# Fitting a nanobody to a bacterial RNA-binding protein

A phenylalanine on a loop is the landmark of this site, with several side chains of the starting nanobody gathered around its ring. It belongs to a bacterial RNA-binding protein, or possibly one domain of it.

Target sequence: MAQTEHNDVILESTITCPHCGHQQLERMPVNACVHFYDCVGCGQMLRPRPGDCCVFCSYGSVKCPSCQ

Starting nanobody: QVQLVESGGGLVQAGGSLRLSCAASGRTSSTYYMGWFRQAPGKEREIVGAISLIYDAPYYADSVRGRVTISRDYAQNTVYLQMNSLKPEDTAVYYCAALLSAFGFSYAYEDKYDYWGQGTQVTVSS

Structure prediction before any mutation:
Amino acid sequence: MAQTEHNDVILESTITCPHCGHQQLERMPVNACVHFYDCVGCGQMLRPRPGDCCVFCSYGSVKCPSCQ
Amino acid sequence: QVQLVESGGGLVQAGGSLRLSCAASGRTSSTYYMGWFRQAPGKEREIVGAISLIYDAPYYADSVRGRVTISRDYAQNTVYLQMNSLKPEDTAVYYCAALLSAFGFSYAYEDKYDYWGQGTQVTVSS
Repeated sequence: MAQTEHNDVILESTITCPHCGHQQLERMPVNACVHFYDCVGCGQMLRPRPGDCCVFCSYGSVKCPSCQ
Repeated sequence: QVQLVESGGGLVQAGGSLRLSCAASGRTSSTYYMGWFRQAPGKEREIVGAISLIYDAPYYADSVRGRVTISRDYAQNTVYLQMNSLKPEDTAVYYCAALLSAFGFSYAYEDKYDYWGQGTQVTVSS
């Protein structure tokens, strides 16, 4: 995974699964809101919590680029 | 082990609508996603959208969001791509593909898909 440094946008985010606790580093898409994600640890589909625009906003260490 | 056949392509005027079908046969019970991709002349193949066959949850690329709908007929092992408000830029060969795993965001990446149809041509005239 290539590192990206940018003053306004961070592209890497670690998703923590609320069901199993698995942590997975992901590179976030710049031009898309991700509406579902298959947990690498347990296989459960993650969806954004009510009010959040994407799975990174709900479960990621860094919000998706469009919400930064 | 999965065979995919696209149909429903053709010539349509800009602003029109078209529904593509992808009929799946073979060992379809292990398929997690069905994806729709397209390739315009001289361009790389790109995702249009995908649908989880476990959750019936669709994903759409930003370039087509709001203009396409992916649905399925479970009884006939068929997935549909409904395209509305078609533009000349939508002219491409459209492919369906099957993904036999569920891992992160793999449904969005063409190189993760295991089986591919032969494609159906969509031409949008101005």

Every structure here is computed, and every gain, loss or tie in binding is an estimate rather than a measurement. Numbering runs sequentially along each chain, with no antibody scheme.

That landmark is the target's Phe36, and the nanobody meets it with Tyr33 from CDR1, Ala57 and Tyr59 from CDR2, and Tyr107 from CDR3. Nearby, the target's Asp38 hydrogen-bonds with the binder's Tyr33 and Gly104. The binder's Phe105 rests against the target's Glu26, Val34, Tyr37 and Phe56.

A script chooses the mutations, all in the nanobody. Each mutant is built on and compared with the baseline, the best design so far.

## A102L, F105Y and Y107F

In a word, the prediction for A102L, F105Y and Y107F together is "worse". Originally, these CDR3 positions touch the target's Asp38, the Tyr37 patch and Phe36, respectively. The mutant has no reliable docking to inspect. Phe107 lacks the hydroxyl that lets tyrosine bond to the target's Phe36 backbone, a possible cause, but no mutation is isolated. The starting design stays.

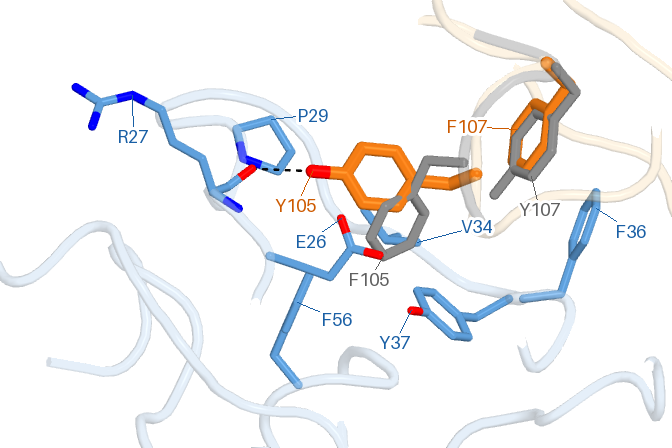
F105Y and Y107F near the target's Val34, Phe36 and Tyr37, with old side chains gray, new ones orange and target residues blue. Throughout, dashed lines are the polar contacts of just the one model drawn; only those that persist from model to model count as bonds in the text.

## A108Y

The A108Y mutant shows improved predicted binding. Alanine at this CDR3 position makes no lasting contact, whereas tyrosine reaches the target's Pro29 and Ala32. Aromatic rings sit well against proline, so covering this small nonpolar patch probably explains the gain. A108Y joins the baseline.

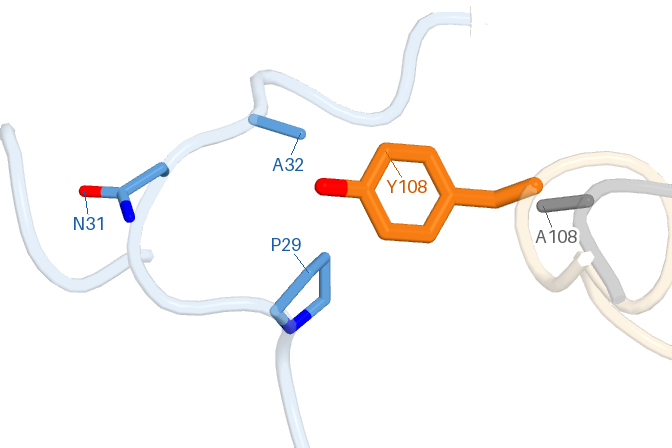
A108Y beside the target's Pro29, Asn31 and Ala32.

## Y107W

Next comes Y107W, and predicted binding goes up. Like tyrosine, tryptophan lies against the target's Phe36 and hydrogen-bonds to its backbone. The indole offers a broader face while still supplying a donor, which may make a snugger fit. Although the binder's Ala57 loses touch with the target's Met45, Y107W is carried forward.

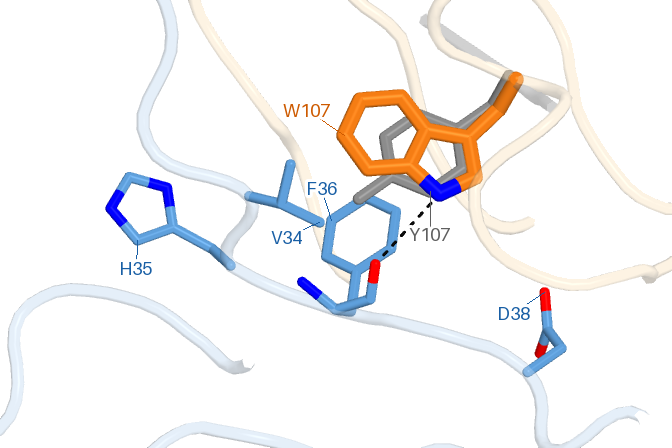
Y107W with the target's Val34, His35, Phe36 and Asp38.

## Y109R

For Y109R, the computed verdict is "worse". This CDR3 tyrosine only grazes the target's Arg27 and Pro29, and arginine holds no contact at all. A positive charge near Arg27 could be unwelcome, or the ring may help support the binder's loop. Tyr109 stays.

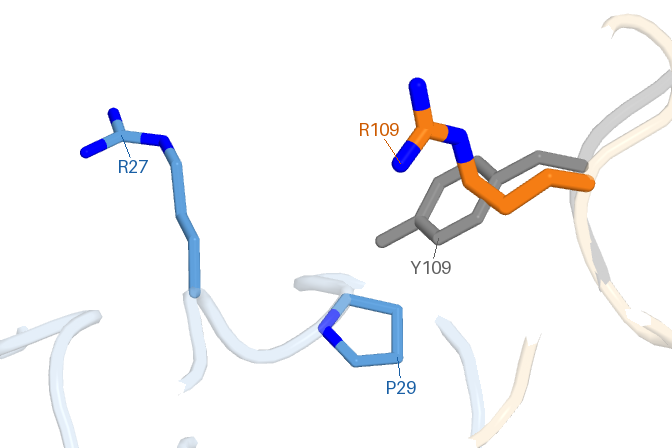
Y109R near the target's Arg27 and Pro29.

## A102Q, G104V and W107L

The mutant combining A102Q, G104V and W107L shows sharply reduced predicted binding, and its placement becomes uncertain. In the baseline, the binder's Ala102 touches the target's Asp38, Gly104 pairs backbones with that residue, and Trp107 holds the target's Phe36. Leucine gives up both ring and donor, and branched valine may distort the backbone pairing. Any of the changes could contribute, and none is kept.

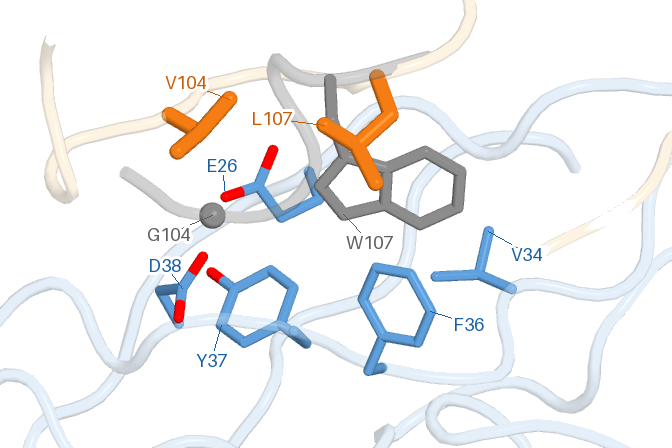
G104V and W107L, overlaid on the earlier design's pose, near the target's Phe36, Tyr37 and Asp38.

## Y33L, Y59N and W107F

With Y33L, Y59N and W107F, predicted binding drops steeply, and no dependable complex emerges. All three original rings touch the target's Phe36. The mutations remove two of them, along with the groups that hydrogen-bond from binder position 33 to the target's Asp38 and from 107 to the Phe36 backbone. That combined loss is a plausible explanation, and the baseline stands.

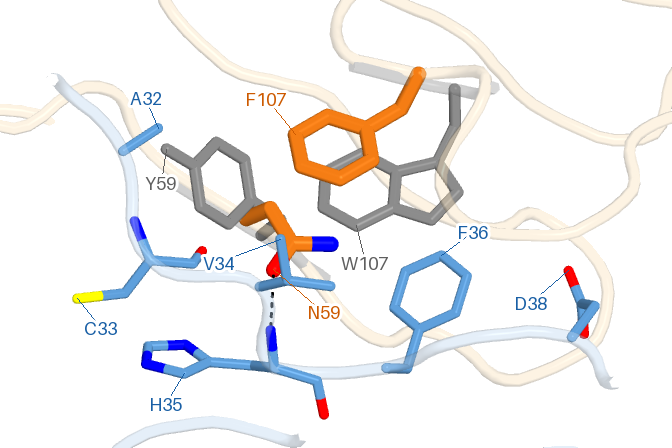
Y59N and W107F around the target's His35 and Phe36.

## P58T, Y59I and G104A

Taken together, P58T, Y59I and G104A come out as "neutral" in the prediction. In CDR2, Thr58 brushes the target's Phe36 as proline does, Ile59 keeps tyrosine's contact with it, and both reach His35. In CDR3, Ala104 preserves the backbone bond to the target's Asp38 and adds contact with Tyr37.

The binder's Asp62 and Tyr108 also gain hydrogen bonds to the target's Asn31. More contacts bring no net benefit here, so the baseline is unchanged.

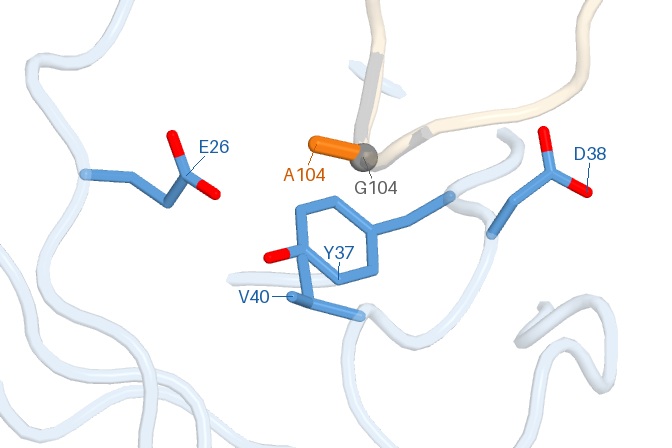
G104A beside the target's Tyr37 and Asp38.

## Y108V

The Y108V mutant shows weaker predicted binding. Valine loses tyrosine's contacts with the target's Pro29 and Ala32. Like the original alanine, it is nonpolar but apparently too short to bridge the gap, which suggests that reach matters here. Tyr108 stays.

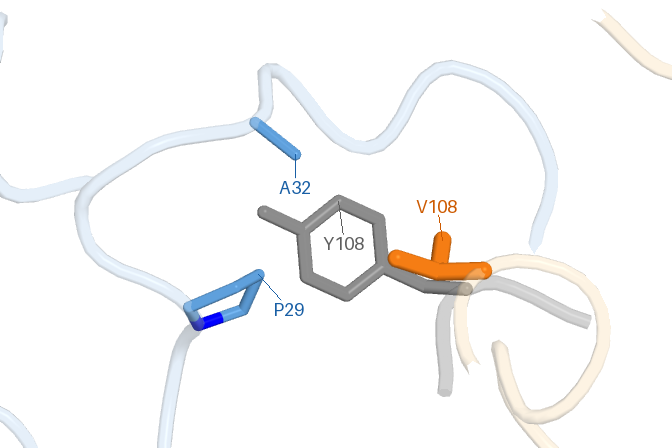
Y108V facing the target's Pro29 and Ala32.

## F103Y

On F103Y, predicted binding stays put. Phenylalanine at this CDR3 position skims the target's Asp38, while tyrosine settles against Val40. The added hydroxyl finds no hydrogen-bond partner on the target, and the mutation is not adopted.

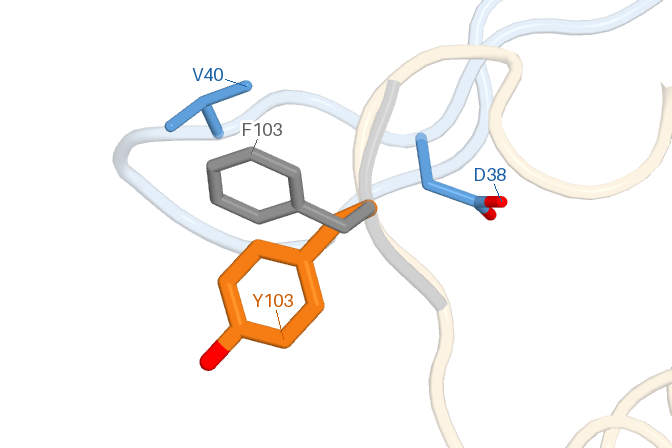
F103Y near the target's Asp38 and Val40.

## Y59L

The one-word forecast for Y59L is "worse". Leucine still touches the target's Phe36, but the binder's Tyr33 no longer does, and a new bond from Tyr108 to the target's Asn31 fails to compensate. Tyr59 may help organize the rings around Phe36. It stays, although the earlier tie with isoleucine shows that a ring is dispensable in some combinations.

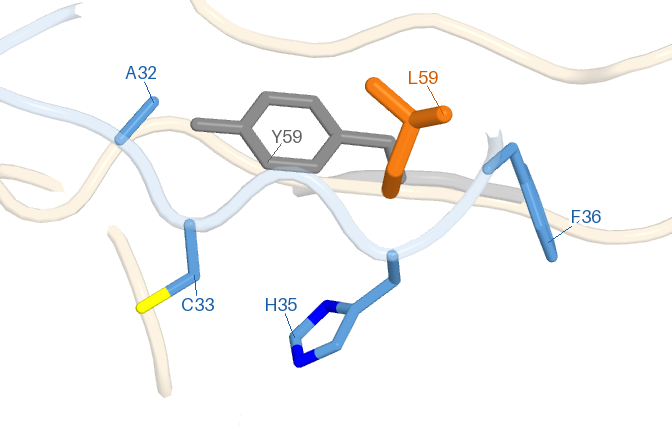
Y59L with the target's Ala32, His35 and Phe36.

## F103L

The F103L mutant shows essentially unchanged predicted binding. Leucine, like tyrosine before it, swaps a glancing contact with the target's Asp38 for packing against Val40. This position seems tolerant of different shapes, and Phe103 remains in the baseline.

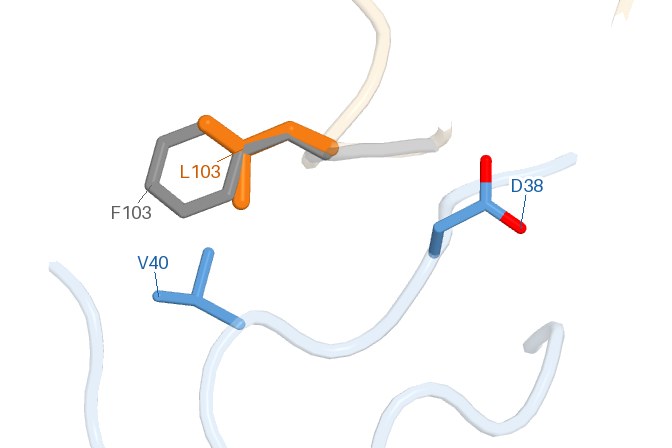
F103L beside the target's Asp38 and Val40.

## Y33G, Y55M and Y109L

Combine Y33G, Y55M and Y109L, and predicted binding falls a long way, leaving no trustworthy pose. Glycine erases the side chain that touches the target's Phe36 and bonds to Asp38. The other mutations replace the CDR2 ring on the target's Met45 and the CDR3 ring near Arg27 and Pro29. Losing Tyr33 is a natural suspect, but its share cannot be separated. All three tyrosines stay.

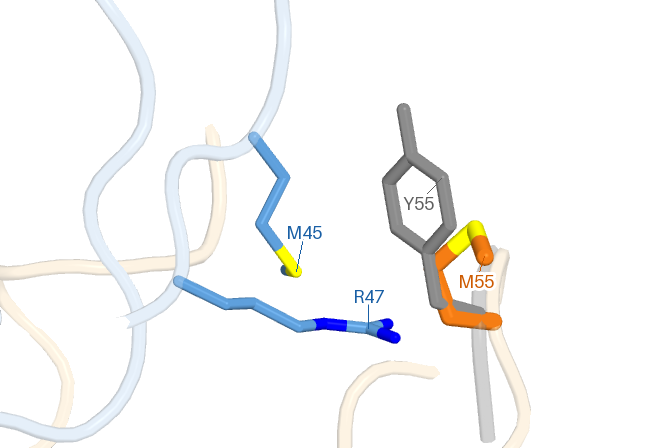
Y55M, overlaid on the earlier design's pose, near the target's Met45 and Arg47.

## P58I, F103H and F105Y

For P58I, F103H and F105Y, the prediction comes down to "better". Tyr105 keeps phenylalanine's contacts with the target's Glu26, Pro29, Val34, Tyr37 and Phe56, and adds a hydrogen bond to the Arg27 backbone. His103 shifts from the edge of the target's Asp38 onto Val40, while Ile58, like proline, only brushes Phe36. The binder's Ala57 also regains the target's Met45.

The new hydrogen bond is an appealing explanation, but credit belongs to the set, especially as F105Y also appears in an earlier losing combination. All three mutations enter the baseline.

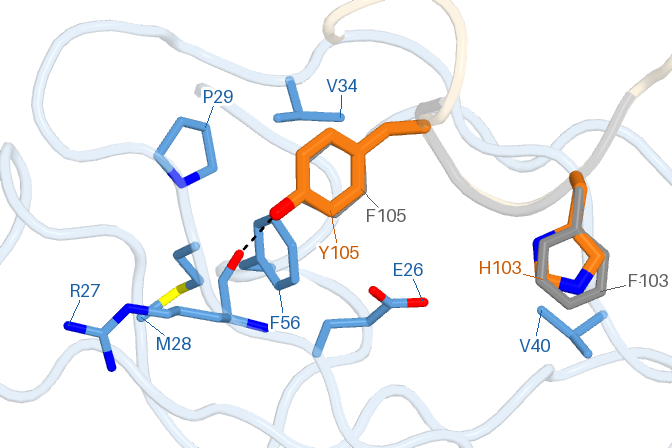
F105Y and F103H among the target's Glu26, Arg27, Pro29, Val34, Val40 and Phe56.

## Y55F

The Y55F mutant shows reduced predicted binding. Both rings lie against the target's Met45, a favorable pairing of aromatic and sulfur-bearing side chains. The contacts do not explain why the hydroxyl matters, but Tyr55 stays.

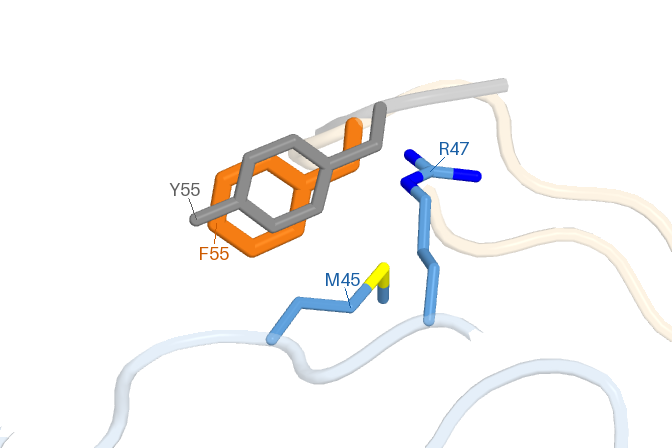
Y55F beside the target's Met45 and Arg47.

## E110A

With E110A, predicted binding holds roughly level. Neither glutamate nor alanine at this CDR3 position engages the target consistently. The binder's Tyr59 slips off the target's Ala32 at no evident cost, and Glu110 is retained.

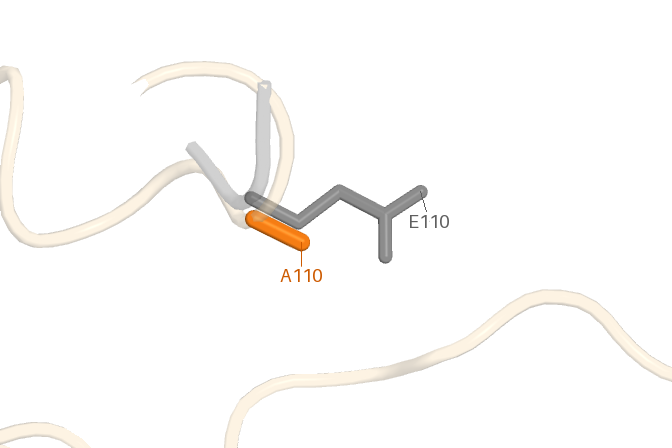
E110A, with no target residue close enough to draw.

## S52G, Y55H and Y59V

Summed up, S52G, Y55H and Y59V in CDR2 are predicted to be worse. Gly52 loses serine's faint contact with the target's Met45. His55 keeps Met45 and adds Phe36, while Val59 keeps Phe36 but loses Ala32.

Elsewhere, the binder's Asp62 and Tyr108 pick up the target's Asn31, and Ala57 lets go of Met45. Smaller side chains may loosen this loop's fit, though no single culprit is identified. The baseline holds.

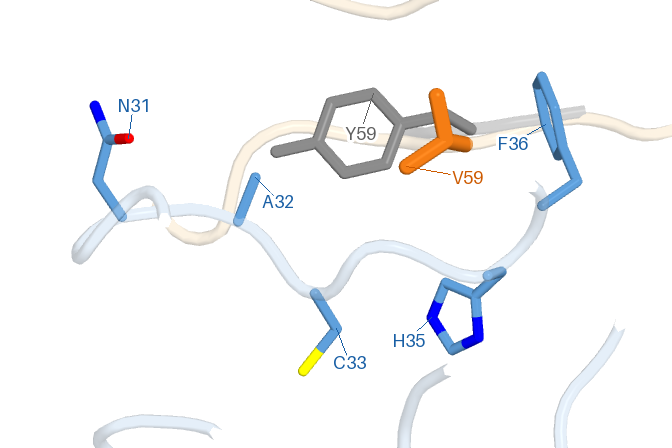
Y59V near the target's Asn31, Ala32, His35 and Phe36.

## I54E

The I54E mutant shows about the same predicted binding. This CDR2 position makes no sustained target contact with either side chain, which probably explains why adding a charge matters so little. Ile54 stays.

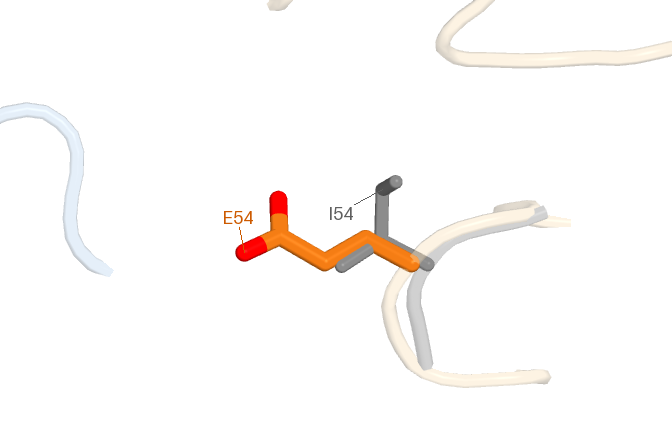
I54E, with no target residue within drawing range.

## D56G, A57Y and A102R

As for D56G, A57Y and A102R, predicted binding hardly moves. Binder position 56 remains out of contact. Tyr57 keeps alanine's hold on the target's Phe36 and Met45 and extends to Arg47. Arg102 still touches the target's Asp38 and adds a hydrogen bond to the Gly43 backbone. The larger side chains fit, but the set offers no advantage and is left behind.

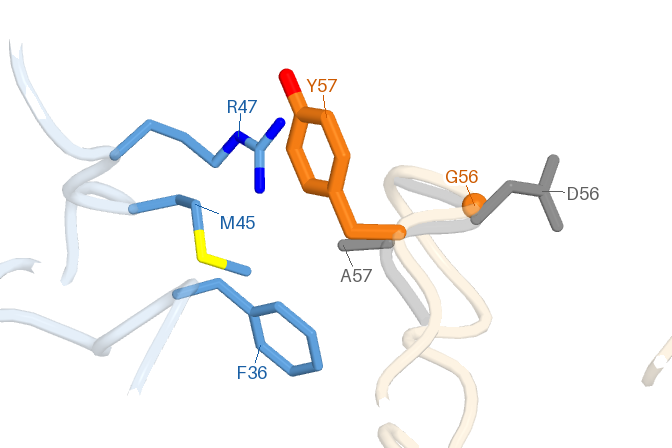
A57Y and D56G near the target's Phe36, Met45 and Arg47.

## The resulting nanobody

The best design carries P58I, F103H, F105Y, Y107W and A108Y. It is predicted to bind far better than the start, with a confidently modelled interface.

Final sequence: QVQLVESGGGLVQAGGSLRLSCAASGRTSSTYYMGWFRQAPGKEREIVGAISLIYDAIYYADSVRGRVTISRDYAQNTVYLQMNSLKPEDTAVYYCAALLSAHGYSWYYEDKYDYWGQGTQVTVSS

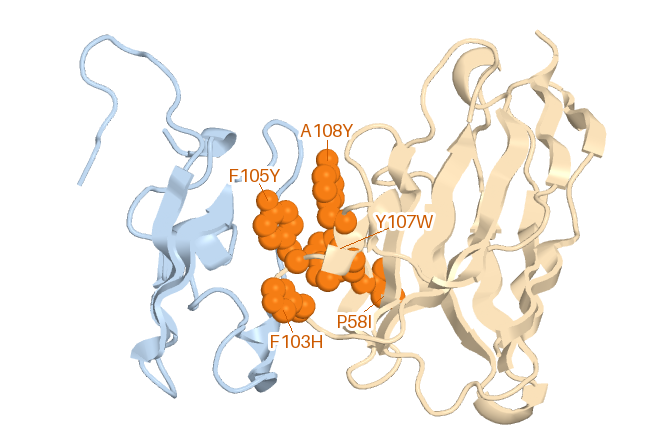
The whole final complex, with the target pale blue, the binder pale orange and side chains that differ from the start as orange spheres.

## What this target wants

The predictions favor an aromatic surround for the target's Phe36, built from the binder's Tyr33, Tyr59 and Trp107. Hydrogen bonds pin it in place: Trp107 to the Phe36 backbone, and Tyr33 and the Gly104 backbone to the target's Asp38. Tryptophan at 107 and a side chain with tyrosine's reach at 108, covering the target's Pro29 and Ala32, each improve predicted binding on their own.

The models also favor tyrosine at binder position 55, against the target's Met45. Tyrosine at 105, within its successful combination, covers the target's Val34, Tyr37 and Phe56 while bonding to the Arg27 backbone. Binder positions 54, 103 and 110 look forgiving.

The changes they disfavor are short side chains at 108, leucine alone at 59, phenylalanine at 55 and arginine at 109. Above all, avoid stripping several rings or hydrogen-bonding groups from the interface at once: every combination that removes the side-chain donor at 33 or 107 loses its predicted pose.